# Reading a nanobody interface on a MoaD/ThiS family protein

The surface this nanobody covers combines an exposed strand, parts of two helices and the adjoining loops. It belongs to a MoaD/ThiS family protein from Alphaproteobacteria, and the sequence may represent one domain. All structures and binding changes described here are a model's predictions rather than experimental observations.

Target: MKILFFGRLADSLGRELELDVPETGCTVAELRGRLAGAVSSPGVRACIDRVIVADSARVLPHHEVAFVPPLSGG

Starting nanobody: QVQLVESGGGLVQAGGSLRLSCAASGFTFPILFRHWYRQAPGKEREWVAAIDVEDGSTHYADSVKGRFTISRDNAKNTVYLQMNSLKPEDTAVYYCNVIVRLRDGVMRQYWGQGTQVTVSS

Numbering runs sequentially along each chain and follows no antibody scheme. On the target, F5, L13, L17, L19 and L35 offer hydrophobic surface, with the charged R15, E16, D20 and R34 nearby. The binder's CDR3 runs along target residues 13 to 20, while CDR2 and framework residues meet the helix bearing target R34, and CDR1 touches both regions.

Every mutation is in the binder. Each variant is built on and compared with the baseline, the best design so far.

## V106I

Computed binding is essentially unchanged, and the baseline keeps V106. Valine and isoleucine at this CDR3 position both pack against target E16. Both are hydrophobic and β-branched, and the extra carbon finds no new partner.

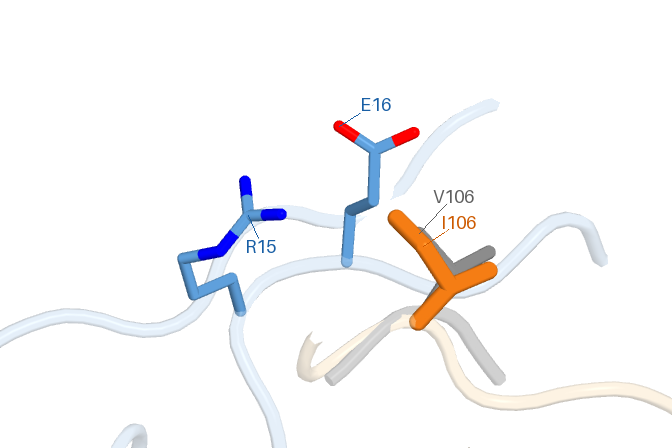
V106I beside target R15 and E16, with the old side chain gray, the new one orange and target residues blue. These views use one predicted model apiece and draw its polar contacts as dashes; the text goes by what most predictions agree on, which may be fewer bonds.

## D104R and Q109L

This variant ranks worse and is dropped. In the baseline's CDR3, the backbone of D104 hydrogen-bonds to target R15, while Q109 packs on target L19 and hydrogen-bonds to target D20. The variant cannot be placed reliably, so its contacts are unknown. Arginine might be repelled by R15, and leucine has no polar group for D20, but the two effects cannot be separated.

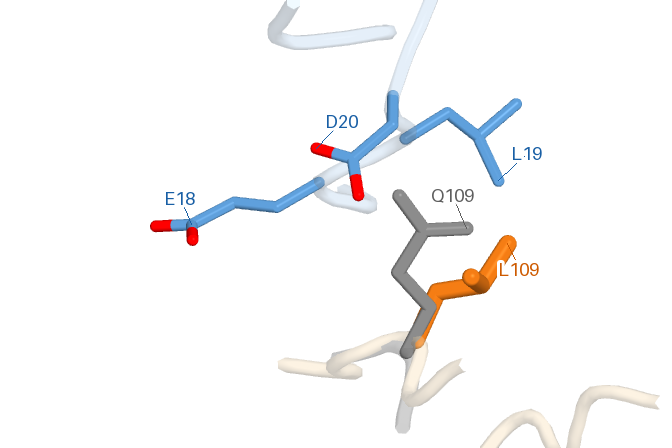
Q109L with target E18, L19 and D20.

## R34K and Q109E

Computed binding goes up, and both mutations enter the baseline. Binder position 34, in CDR1, has no stable target contact as arginine or lysine. E109 still packs on target L19, hydrogen-bonds to the backbone of target D20 and gains a salt bridge with target R34. Elsewhere, binder R101 loses its hydrogen bond to the backbone of target D11.

The new charge pair is a plausible explanation, but neither mutation is tested alone, and the bridge does not persist in later models.

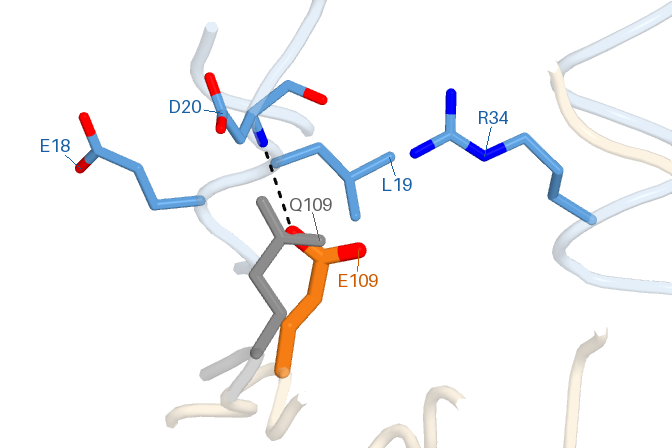
Q109E with target E18, L19, D20 and R34.

## L32A

Computed binding falls sharply, so L32 stays. This CDR1 leucine packs against target L13, and the alanine variant has no dependable binding pose. Alanine is probably too short to preserve that leucine pairing, which suggests that a small hydrophobic contact can help position the whole binder.

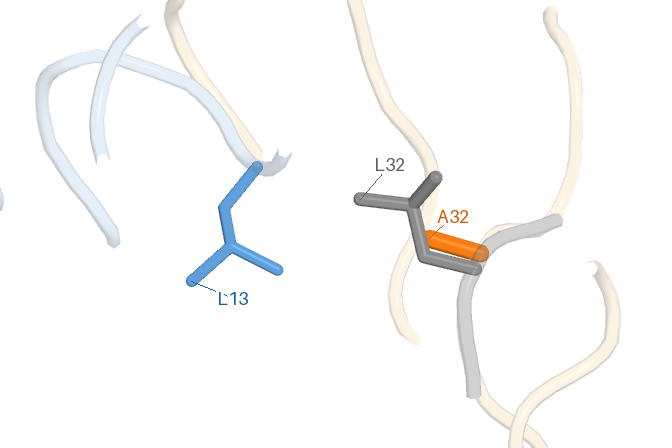
L32A beside target L13.

## S57R

The variant ranks far better and becomes the baseline. S57, in CDR2, only grazes target A36. Arginine reaches farther along the same loop, brushing target A36, G37 and A38. Its length may help cover the edge of the site, but such light contacts do not account for so large a gain.

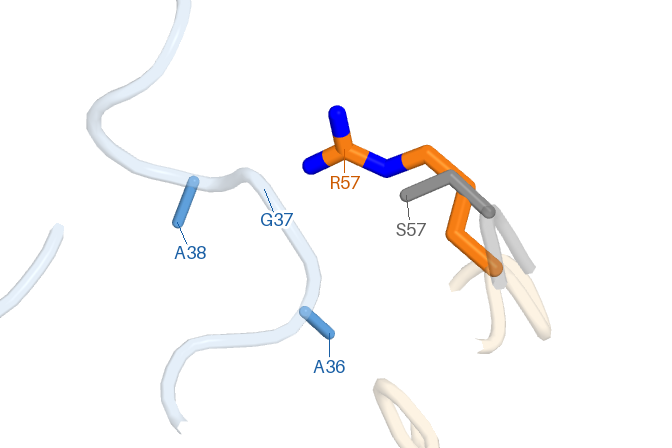
S57R with target A36, G37 and A38.

## H59P

This mutation sends computed binding steeply down and is discarded. Proline packs on target G33 and A36, just as the CDR2 histidine does, so the changes lie elsewhere. Binder D52 gains a hydrogen bond to the backbone of target G37, but binder F33, W47 and A50 lose their packing on target A38, E30 and R34, respectively. Proline restricts the backbone and lacks an amide hydrogen, so it may distort the strand that presents this face.

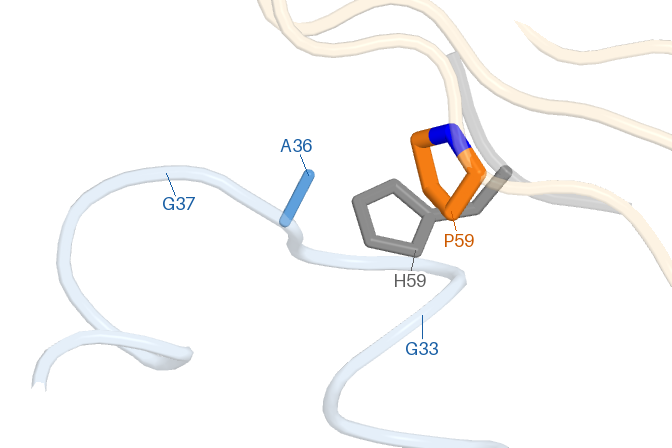
H59P with target G33, A36 and G37.

## D104S

The serine variant ranks far worse, and the baseline retains D104. The backbone hydrogen bond from position 104 to target R15 survives, but neighbouring binder G105 loses its backbone pairing with target E16. Aspartate may stabilize the CDR3 turn, or its charge may suit the nearby R15, although no salt bridge appears. A residue that touches the target through its backbone can still depend on its side chain.

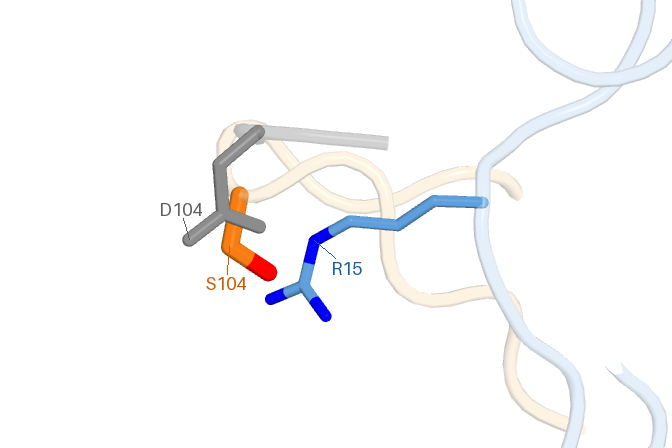
D104S beside target R15.

## R103S

The ranking holds about level, and R103 remains. Neither arginine nor serine makes a lasting target contact from this CDR3 position. Removing a long, charged side chain seems to cost little here, even directly beside the sensitive D104.

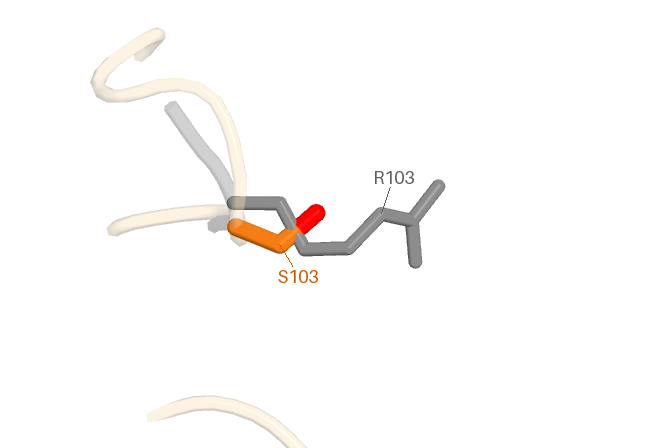
R103S, with no target residue close enough to be drawn.

## R101E

Computed binding drops a long way, and the mutation is rejected. R101, in CDR3, packs on target L13 and hydrogen-bonds to its backbone. With glutamate, the model finds no trustworthy arrangement of the complex. Arginine can donate hydrogen bonds to backbone carbonyls exposed at the end of a helix, whereas charged glutamate cannot and is probably disfavored there.

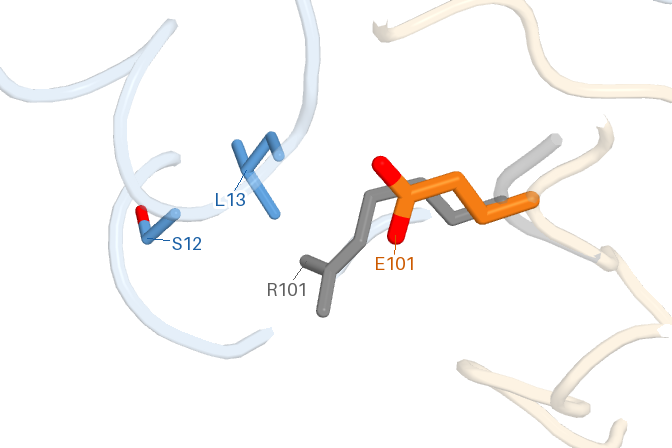
R101E with target S12 and L13.

## F29D and E109P

Together these mutations rank worse, and neither is kept. Position 29, in CDR1, has no persistent target contact before or after. E109 packs on target L19 and hydrogen-bonds to the backbone of target D20, though it also lies near that residue's like charge. Proline gives up these interactions and only skims target L17 and E18, while binder G105 loses its backbone bond to target E16.

Proline may pull CDR3 out of alignment, but replacing F29 with a charged residue could also disturb the binder's own packing.

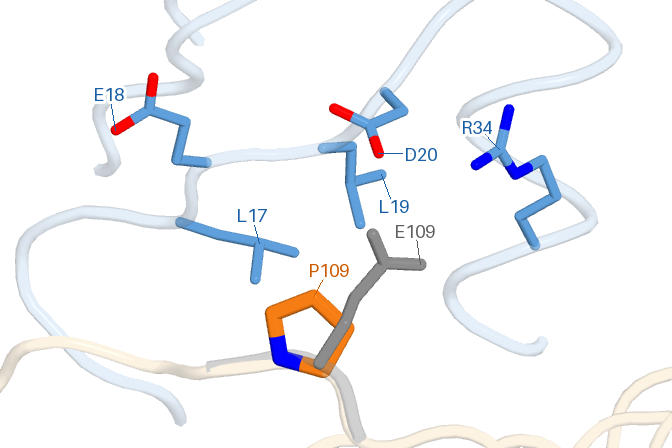
E109P with target L17, E18, L19, D20 and R34.

## I51M and R101H

Computed binding goes down heavily, leaving the baseline as it is. In CDR2, I51 has a faint contact with target A36 that methionine loses. H101 lies only lightly against target L13 and G14, without arginine's packing or its hydrogen bond to the L13 backbone. Histidine may be too short for that job. This agrees with R101E, although I51M could share responsibility.

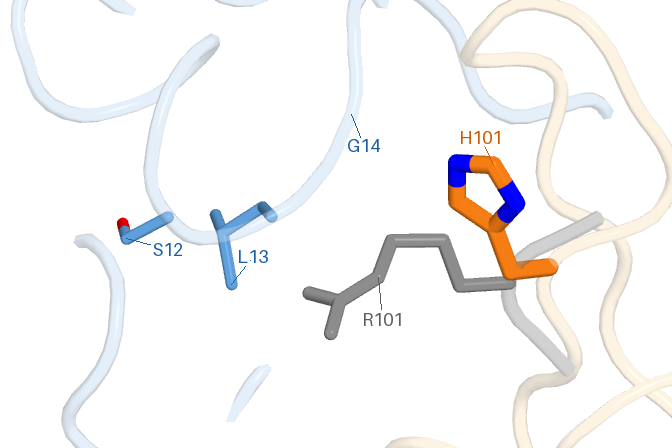
R101H with target S12, L13 and G14.

## I99M

The variant ranks far below the baseline, which keeps I99. Both side chains pack on target L17, but other CDR3 contacts disappear. Binder R101 and E109 lose their hydrogen bonds to the backbones of target L13 and D20, and binder M107 leaves target G14. The compact, branched isoleucine probably braces the loop in a way that flexible methionine cannot, despite their similar hydrophobicity.

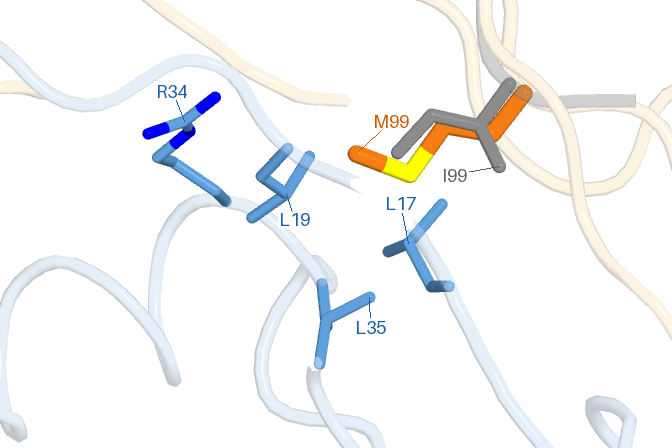
I99M with target L17, L19, R34 and L35.

## F33I

Computed binding rises, and I33 joins the baseline. The CDR1 phenylalanine packs on target L13, L35, A36 and A38, whereas isoleucine keeps only L35 and A36. The lost contacts do not explain an improvement. One possibility is that a smaller aliphatic side chain lets the surrounding surfaces settle together more comfortably.

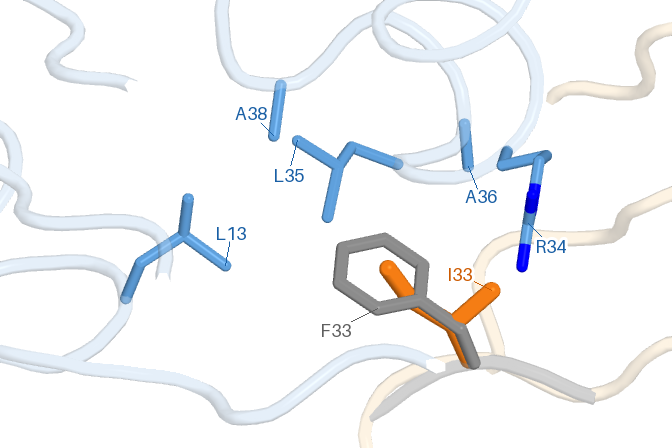
F33I with target L13, R34, L35, A36 and A38.

## V53T

This variant ranks much worse and is set aside. Neither valine nor threonine holds a target contact from this CDR2 position, yet binder A50 loses its packing on target R34. Exchanging a methyl group for a hydroxyl might shift the loop, but the contacts leave the size of the loss unexplained.

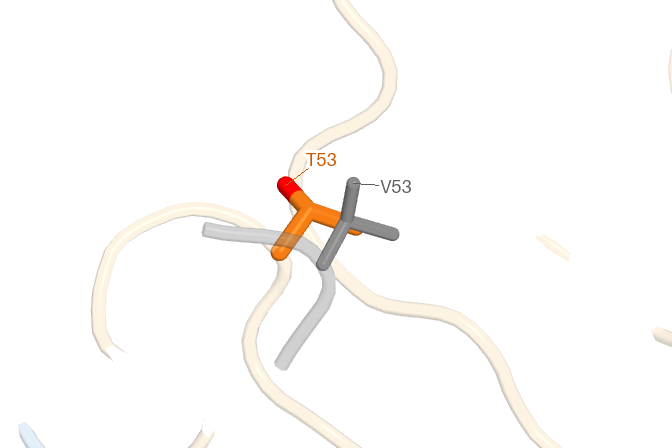
V53T, with no target residue near enough to be shown.

## R57Y and D104Q

Computed binding goes down, so R57 and D104 both stay. Tyrosine packs on target G37, where arginine brushes A36 and G37, and Q104 preserves the backbone hydrogen bond to target R15. Elsewhere, binder E44 loses its packing on target P22, and binder A50 loses its packing on target R34.

Either mutation could be responsible. Every variant that replaces D104 ranks worse, consistent with a preference for aspartate, but only D104S isolates that position.

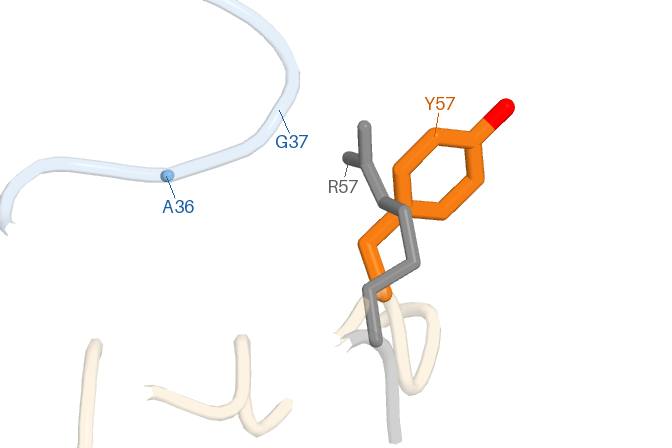
R57Y with target A36 and G37.

## R101Y and G105I

The pair ranks far worse and is not carried forward. In the baseline, R101 hydrogen-bonds to the backbone of target L13, and G105 pairs with the backbones of target R15 and E16. The variant's position on the target is too uncertain to describe. Tyrosine removes arginine's charge and flexible reach, while isoleucine adds bulk and restricts a backbone that may need glycine's freedom. Either change could unseat CDR3.

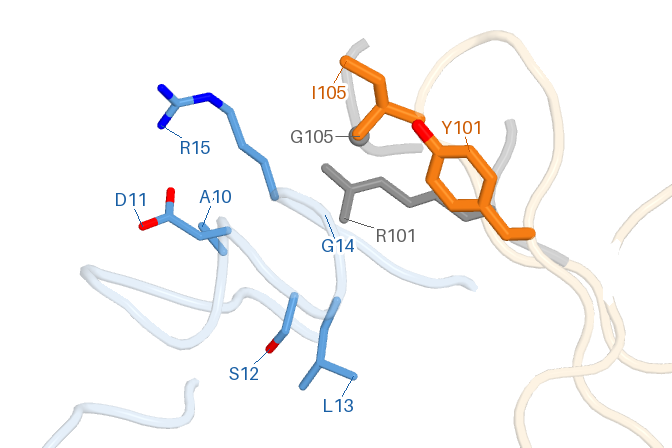
R101Y and G105I with target A10, D11, S12, L13, G14 and R15.

## R108M

Computed binding stays about the same, and R108 is retained. Arginine and methionine both make only glancing contact with target L17, so the positive charge at this CDR3 position appears to contribute little.

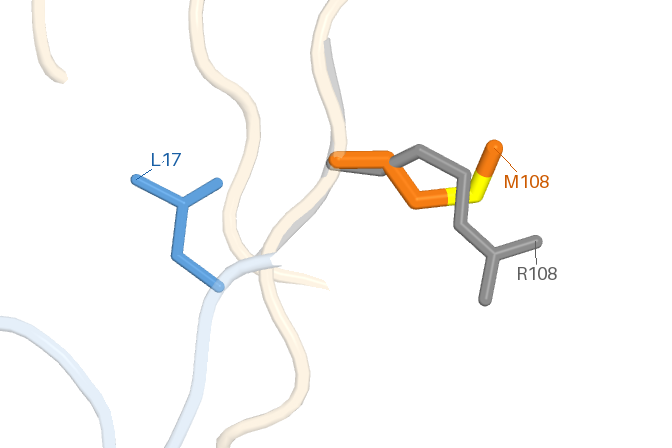
R108M beside target L17.

## The resulting design

The best design carries F33I, R34K, S57R and Q109E. It ranks far better than the starting nanobody, and its interface is predicted with confidence.

Final nanobody: QVQLVESGGGLVQAGGSLRLSCAASGFTFPILIKHWYRQAPGKEREWVAAIDVEDGRTHYADSVKGRFTISRDNAKNTVYLQMNSLKPEDTAVYYCNVIVRLRDGVMREYWGQGTQVTVSS

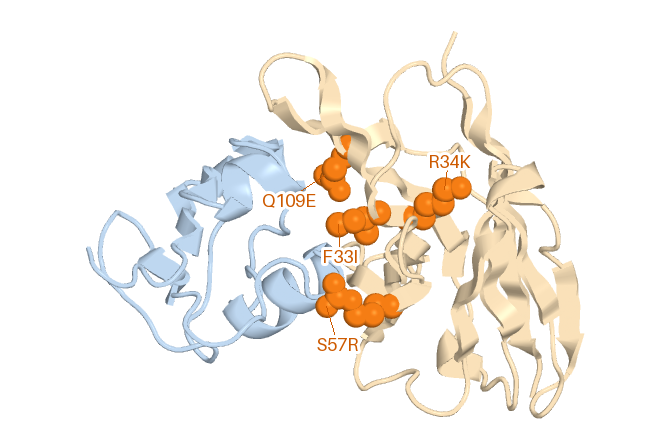
The final complex, with the target pale blue, the binder pale orange and side chains that differ from the start shown as orange spheres.

## What this target wants from a binder

The predictions favor a CDR3 that pairs its backbone with target R15 and E16, through binder D104, G105 and M107. Aspartate is preferred at 104, and arginine at 101, where it reaches the backbone of target L13. Hydrophobic shape also appears to matter. The favored binder residues are leucine at 32 against target L13, isoleucine at 99 against target L17, and isoleucine over phenylalanine at 33 against target L35 and A36. Binder M107 covers target F5, L13 and L17, although no variant tests it.

Around the target's R34 helix, the modelled interface rests on binder H35, Y37, W47, A50 and H59, of which only H59 is varied. Arginine is strongly favored over serine at binder position 57. Glutamate at 109, beside target L19 and D20, is favored only as tested, together with binder K34.

Binder positions 103, 106 and 108 tolerate the substitutions tried. The predictions argue against shortening L32, replacing R101 or D104, and introducing proline at 59 or, less certainly, at 109. They also disfavor I99M and V53T, mild-looking mutations that cost contacts elsewhere in the interface.